Nanobody substitutions against the exosome component Rrp4

The target is the exosome complex component Rrp4 from Candidatus Heimdallarchaeota archaeon LC_3.

Target sequence: MSINFQKNQLVLPGDKLASGNYRPGQGVYREKTNEGTTFYSAFIGLASIRGNVISITPLQGSYVPLEGDVVIGVITSVGSRSWMVDINSPYPAILALNNVVDRNEGSGASDLNRFLQFGDLVLAKIISYDRTRDPSLTLHQRGLKKLVSGRIIEVSPVKIPRIIGKQGSMISLIKDMTKSQIYVGQNGRVLINAPDFETEKFIIEILEKIQQEAHISGLTDRIKELISEKLEKKITT

Starting nanobody, numbered sequentially along the chain: QVQLQESGGGLVQAGGSLRLSCAASGNFSYFPNMGWYRQAPGKEREFVAAIVPDGSTQYADSVKGRFTISRDNAKNTVYLQMNSLKPEDTAVYYCASRNSDYWGQGTQVTVSS

Structure prediction before any mutation:
């Protein structure tokens, strides 16, 4: 049994990850031979192990869609009854008109540009994804909508859970203390609407720190302290 | 500070070509919807072209077939290749990210007859 990577090491498609009695997780495939079982990466991404399960977290915008995920998408095509949406995945997503407007409002609509145009951003939920079709999206849930303003950045999707925090604790802390609107897509897209440029820059620095320290306990307290210190300096100067 | 900086403008004869560049500076890591706009003297600013992350593009009717927008994500740069230029294309050209409301300072394009 051997592990051929350090935790969170960048790996490429076809890289050998391990040999022996392991289980393949996301992004990992295995090859059995007379000499034993060997595990390889299917993606460019970060290799990790939990127990005996080896997984690859895709890097550089290769989000793997999951039903129930909330994502930030970009409208790439306006059709007659639906939009094509880039969700930072190799596969486009579909947003049907009926999942954007109420049944009464959408009946007979002939120009979907009234609602969403090329390049528009949406905060949307993946409502169905099976192996036979592109993911389906909806805006029909509280908080889902067209995103009209703010600075968008991309972070690693693997770090999104730490940015959100348990029951939203981390992101709520940041939003409340900085008096900002922040929309977080589980596909790694984050939209920041801060009251001024200095605050926007500080939020980006916070998000970078969370990504760098995601594996270290006590992160929420350290972030809270960092924000408190920054706000205190702003007042005294 | 984060800035969008245009370059590549200038004086060109009708029928000529220019290539505009728009580079983002600062700590931005991502521009999902980039576009070019232009404003001629005494006129409203108008849309020229846009590009999204999967490479899909949109063009104003007045420039279709003559202008090509492209992006280099590694350099965080967007380009506008302008061919078969006409005097009507004379304007200040602006690069923008639609959702972040950041605009460049603009670059002058002048097409002489």
């Amino acid at each position: 049994m051997s592990i051929n990577f350090q935790k969170n090491q960048l790996v490429l498609p076809g890289d050998k990850l391990a040999s022996g009695n392991y289980r393949p997780g996301q992004g990992v495939y295995r090859e059995k031979t007379n000499e034993g079982t060997t595990f390889y990466s299917a993606f460019i991404g970060l290799a990790s192990i939990r127990g005996n399960v080896i997984s690859i977290t895709p890097l550089q915008g290769s989000y793997v869609p999951l039903e129930g995920d909330v994502v930030i998408g970009v409208i790439t095509s306006v059709g007659s009854r639906s939009w094509m949406v880039d969700i930072n995945s190799p596969y486009p997503a579909i947003l049907a008109l009926n999942n954007v407007v109420d049944r009464n409002e959408g009946s007979g609509a002939s120009d979907l540009n009234r609602f969403l145009q090329f390049g528009d951003l949406v905060l949307a939920k993946i409502i169905s994804y099976d192996r036979t079709r592109d993911p389906s999206l909806t805006l029909h849930q509280r908080g889902l909508k067209k995103l009209v303003s703010g600075r968008i950045i991309e972070v690693s999707p693997v770090k999104i859970p730490r940015i959100i925090g348990k029951q939203g604790s981390m992101i709520s802390l940041i939003k409340d203390m900085t008096k900002s609107q922040i929309y977080v897509g589980q596909n790694g897209r984050v939209l920041i609407n801060a009251p001024d440029f200095e605050t926007e820059k500080f939020i980006i620095e916070i998000l970078e720190k969370i990504q760098q320290e995601a594996h270290i306990s006590g992160l929420t307290d350290r972030i809270k302290e960092l924000i408190s210190e920054k706000l205190e300096k702003k007042i005294t100067t | 500070q984060v800035q969008l900086q245009e370059s590549g403008g200038g004086l060109v004869q009708a029928g000529g070509s220019l290539r505009l560049s728009c580079a983002a500076s600062g700590n931005f890591s991502y521009f999902p919807n980039m576009g070019w706009y232009r404003q001629a003297p005494g006129k409203e600013r108008e849309f020229v072209a846009a590009i999204v992350p999967d490479g899909s593009t949109q063009y104003a009717d007045s420039v279709k077939g003559r202008f090509t927008i492209s992006r280099d994500n590694a350099k965080n740069t967007v380009y506008l290749q302008m061919n078969s230029l006409k005097p009507e294309d004379t304007a200040v050209y602006y690069c923008a990210s639609r959702n972040s409301d950041y605009w460049g300072q603009g670059t002058q394009v002048t097409v002489s007859s």

Every structure and effect here is computed rather than measured, and comes from comparing predicted interfaces.

Mutant 1. We begin with F to S at position 28, in the binder's CDR1. This variant shows poorer predicted binding than the starting design. F28 only grazes the target's R151, and with serine the nanobody has no reliable placement. So faint a contact does not explain the loss, and we keep the starting design as the current lead.

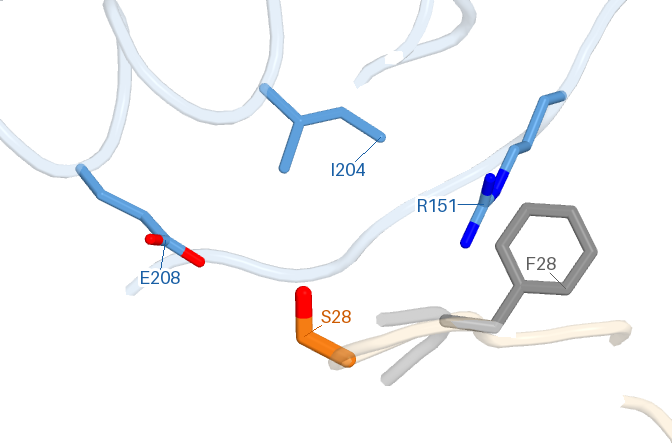
F to S at position 28 near target R151, I204 and E208, with the old side chain gray, the new one orange and target residues blue. Throughout, dashed lines are the polar contacts of just the one model drawn; the description keeps to bonds found in a majority of the models.

Mutant 2. In CDR3, we change N to H at position 99 and S to E at position 100. Together, these may well make binding much weaker than the current lead's, by prediction. N99 rests against target L121 and shares a backbone hydrogen bond with G150, while S100 just brushes G150 and R151. The mutant has no dependable pose, and we cannot separate the two substitutions.

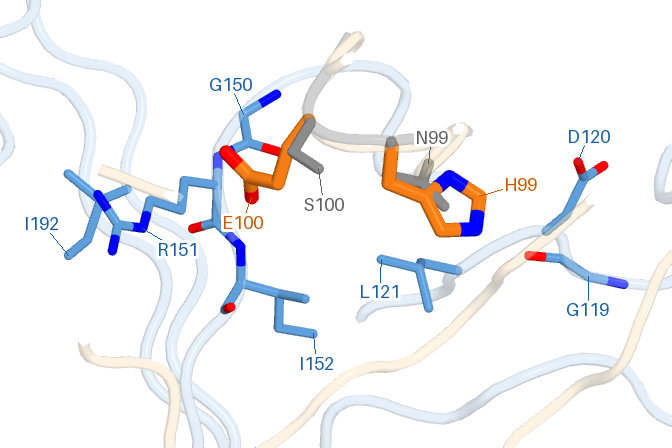
N to H at position 99 and S to E at position 100, overlaid on the earlier pose near target L121, G150 and R151.

Mutant 3. R to K at position 98, also in CDR3, is predicted to greatly enhance affinity compared with the current lead. The arginine hardly reaches target F118. The lysine hydrogen-bonds to the F118 backbone and forms a salt bridge with D120. Both residues are positive, so the likely difference is fit: lysine's compact amino group may sit where arginine's broad tip cannot. Elsewhere, binder P32 gains target V74, and binder Y30 loses I153. We carry K98 forward in a new lead.

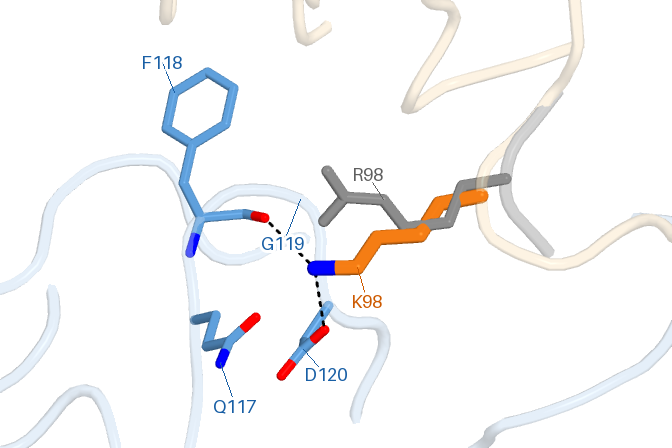
R to K at position 98, with target F118, G119 and D120.

Mutant 4. When you put in Y to F at position 30, P to K at position 32 and S to K at position 56, predicted affinity falls sharply. In the current lead, Y30 lies on target I152 and hydrogen-bonds to E154, P32 touches V74 and I152, and S56, in CDR2, meets F118. The mutant cannot be placed with confidence. Lysines may be unwelcome against these hydrophobic residues, though no substitution is isolated here.

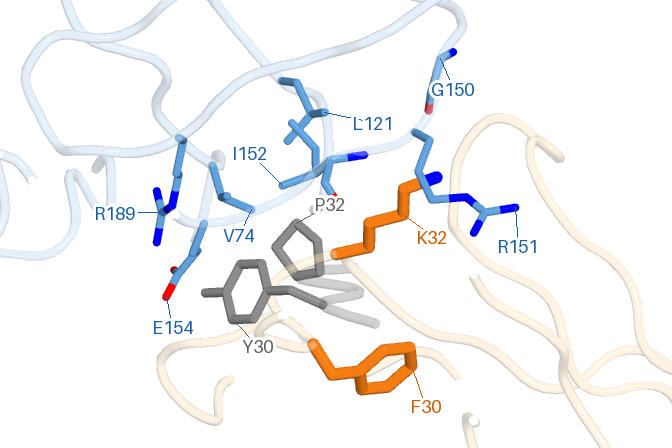
Y to F at position 30 and P to K at position 32, overlaid on the earlier pose near target V74, I152 and E154.

Mutant 5. The variant with only S to E at position 100 shows far poorer predicted binding than the current lead. S100 has no consistent contact with the target in this lead, yet glutamate leaves the pose uncertain. The contacts offer no explanation, and we keep serine.

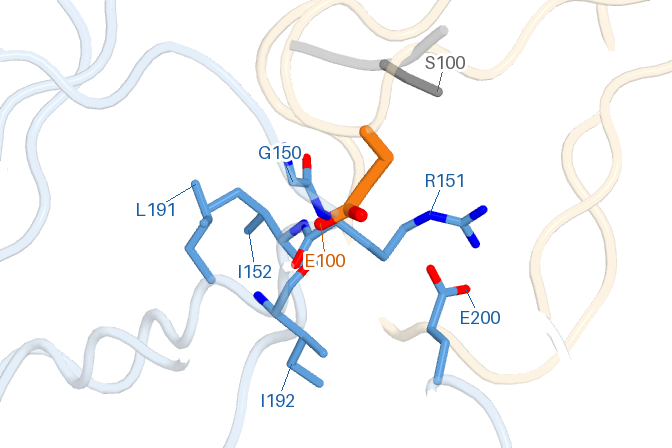
S to E at position 100, overlaid on the earlier pose near target G150, R151 and E200.

Mutant 6. Now take F to P at position 31, N to A at position 33 and P to W at position 53. The model suggests that this variant may well bind much less tightly than the current lead. F31 makes no lasting contact, but N33 hydrogen-bonds to the backbone of target G119, and P53 sits against V74. No convincing pose emerges. Moving prolines in and out could reshape both CDR1 and CDR2, but we cannot single out a cause.

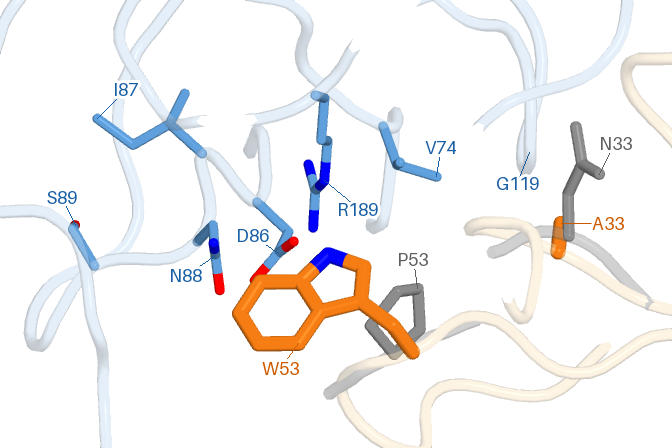
N to A at position 33 and P to W at position 53, overlaid on the earlier pose near target V74, D86 and G119.

Mutant 7. Combining N to H at position 27, Y to N at position 30 and K to I at position 98 is predicted to reduce affinity greatly. N27 has no regular partner on the target. But asparagine lacks the ring that Y30 lays on I152 and E154, and isoleucine cannot make K98's bonds to F118 and D120. Either loss could account for the unsettled pose, and the current lead stays.

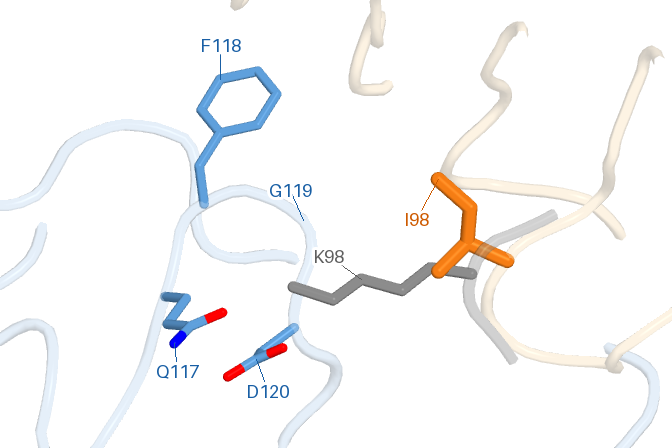
K to I at position 98, overlaid on the earlier pose near target F118, G119 and D120.

Mutant 8. With V to N at position 52, in CDR2, computed affinity drops steeply below the current lead's. V52 nestles among target V74, T76 and F118, a largely nonpolar patch. The asparagine mutant has no trustworthy pose, plausibly because its amide would give up water there without finding hydrogen-bond partners.

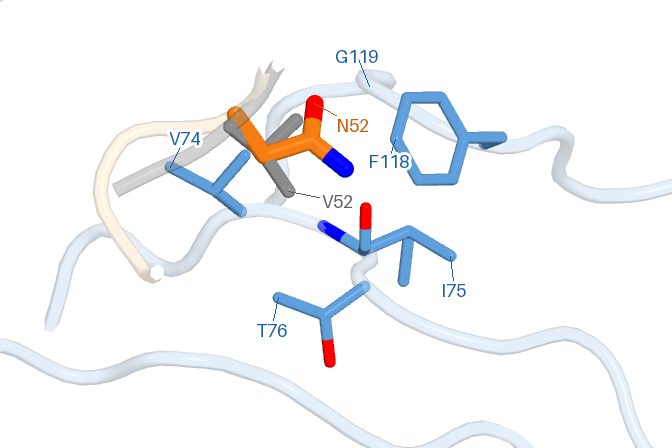
V to N at position 52, overlaid on the earlier pose near target V74, T76 and F118.

Mutant 9. The variant with Y to F at position 30, F to W at position 31 and A to S at position 50 shows much poorer predicted binding. The first substitution removes the hydroxyl that bonds to target E154. F31, however, has no stable contact, and A50, in CDR2, scarcely meets F118. The mutant's placement is uncertain, and these contacts do not tell us which change matters.

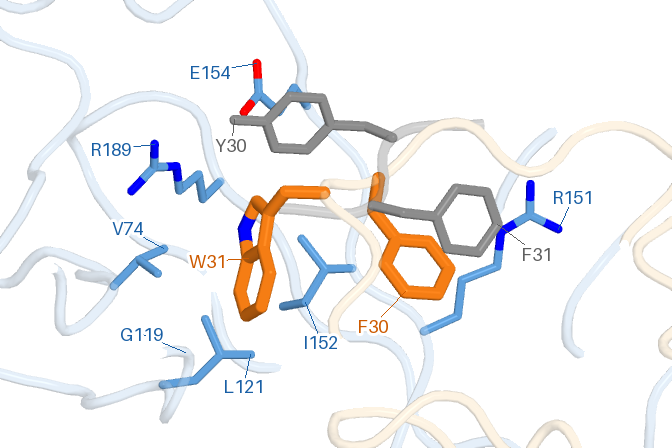
Y to F at position 30 and F to W at position 31, with target I152, E154 and R189.

Mutant 10. Taken alone, V to T at position 52 may well bind far less tightly than the current lead, according to the model. Threonine keeps valine's branched shape and swaps a methyl for a hydroxyl, yet the pose again becomes unreliable. Alongside the asparagine result, this suggests that target V74, T76 and F118 need a nonpolar partner, and that shape is not enough.

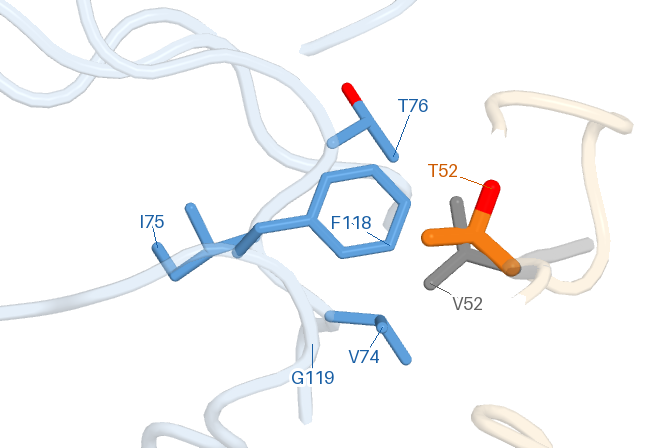
V to T at position 52, overlaid on the earlier pose near target V74, T76 and F118.

Mutant 11. Together, Y to D at position 30, N to Q at position 33 and D to N at position 54 are predicted to reduce affinity. D30 no longer covers target I152 and puts a negative charge beside E154, a likely repulsion. Q33 keeps the hydrogen bond to G119 and adds L121, while position 54 shifts from T76 to D86. Binder S56 picks up T76, but V52 loses it, and P32 leaves V74 and I152. The lost packing may outweigh the gains, and we keep the current lead.

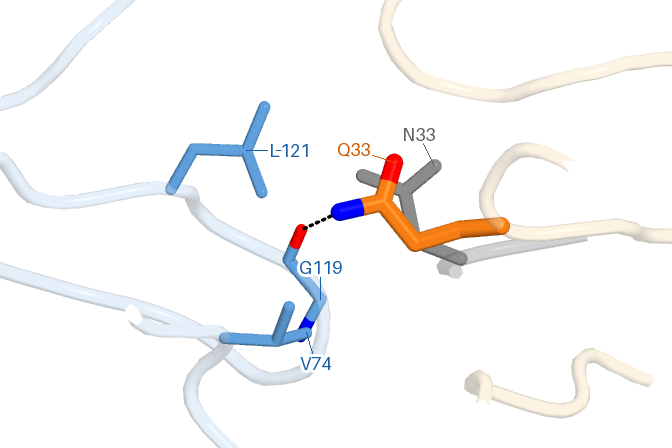
N to Q at position 33, with target V74, G119 and L121.

Mutant 12. When you put F to S at position 28, Y to F at position 30 and N to V at position 33 into CDR1, predicted affinity rises. In the current lead, F28 lies against target I153, I204 and E208, whereas serine only skims that area. F30 gives up the hydrogen bond to E154, but pairs its backbone with I152 and contacts I152, I153, E154 and R189. V33 stays on G119 without a hydrogen bond. Binder P32 trades V74 for L121, and N99 loses a bond to the L147 backbone. The loop may simply seat better, though the credit belongs to the set, especially as S28 alone hurt the starting design. All three enter the new lead.

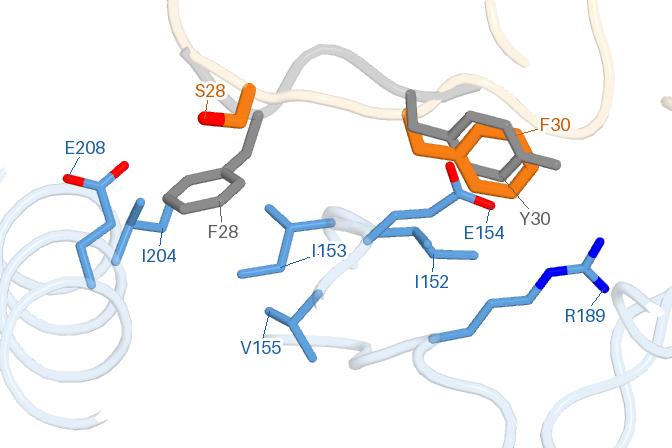
F to S at position 28 and Y to F at position 30, with target I152, I153, E154 and R189.

Mutant 13. The variant with P to L at position 32, S to P at position 56 and N to Y at position 99 shows far poorer predicted binding than the current lead. Y99 gains hydrogen bonds to target G119, D120 and L121, L32 swaps L121 for V74 and R189, and P56 rests on T76. But binder S29 loses its hydrogen bond to R151, and F30 loses both R189 and its backbone pairing with I152. New contacts may be coming at the cost of CDR1's fit.

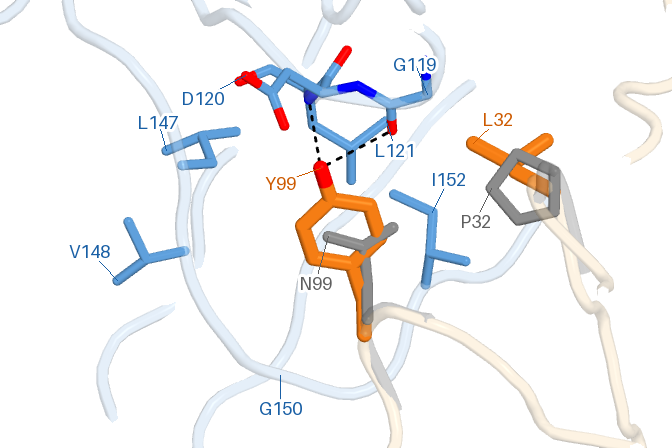
P to L at position 32 and N to Y at position 99, with target G119, D120, L121 and I152.

Mutant 14. On its own, P to W at position 32 may well weaken binding relative to the current lead, the prediction indicates. Tryptophan keeps target I152 and reaches V74, E154 and R189, but leaves L121. Binder A50 and S56 gain contacts, while F30 comes off I152 and Q1 off F197. As with leucine, a larger residue here seems to displace F30, so we keep proline.

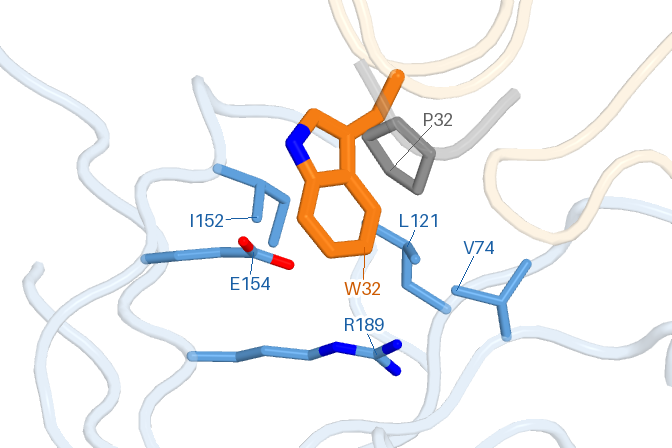
P to W at position 32, with target V74, I152, E154 and R189.

Mutant 15. N to H at position 99 with S to E at position 100, now made on the current lead, is predicted to enhance affinity. H99 keeps the backbone bond to target G150, adds hydrogen bonds to the G119 and V148 backbones, and fits against D120, L121 and I152. E100 lies against R151, a suitable charge pairing, though no salt bridge appears. Binder F30 loses its backbone bond to I152, and P32 loses L121. This same pair hurt the starting design, so its benefit presumably depends on K98, the altered CDR1, or both. We keep both substitutions.

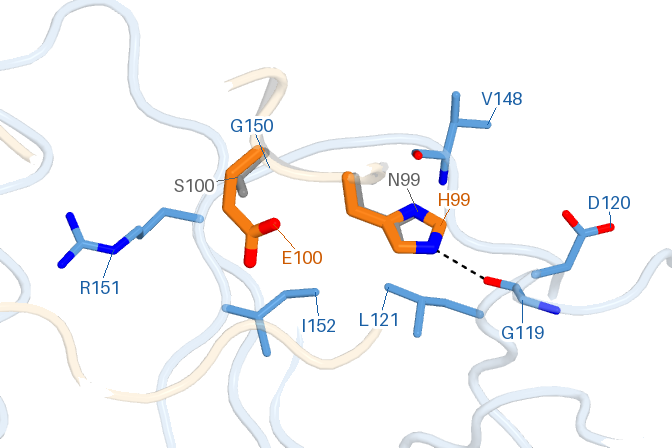
N to H at position 99 and S to E at position 100, with target G119, V148, G150 and R151.

That mutant is the best design overall, with a confidently modelled interface and far better predicted binding than the start. It carries S28, F30, V33, K98, H99 and E100.

Final sequence: QVQLQESGGGLVQAGGSLRLSCAASGNSSFFPVMGWYRQAPGKEREFVAAIVPDGSTQYADSVKGRFTISRDNAKNTVYLQMNSLKPEDTAVYYCASKHEDYWGQGTQVTVSS

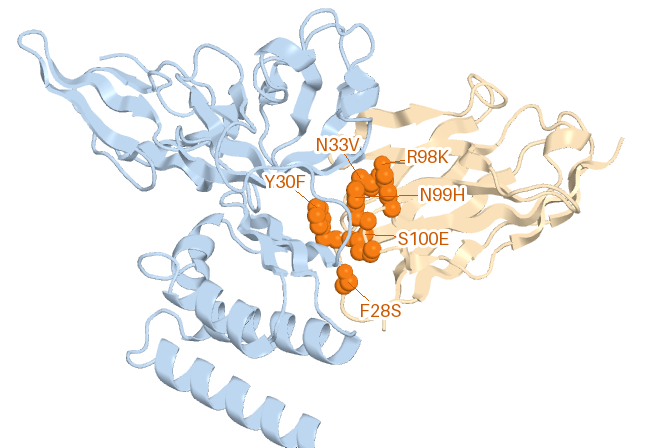
The whole final complex, with the target pale blue, the binder pale orange and side chains that differ from the start as orange spheres.

So what does this target want? In CDR3, the predictions favor lysine at position 98, bonding to target D120 and the F118 backbone, the clearest gain from a single substitution. With that in place and CDR1 altered, they favor histidine at 99, engaging the G119, V148 and G150 backbones, together with glutamate at 100 beside R151. In CDR2, they favor nonpolar valine at 52 against V74, T76 and F118, with P53 and Q58 flanking that patch. In CDR1, they favor an aromatic ring at 30 over I152, E154 and R189, and a compact proline at 32. Serine at 28, which finally hydrogen-bonds to R151, and valine at 33, on G119, are supported only in combination with F30.

The predictions argue against polar residues at 52, bulk at 32 and, less directly, a negative charge at 30 next to target E154. They also warn against judging a substitution by its added contacts, or assuming that it behaves the same way in every background.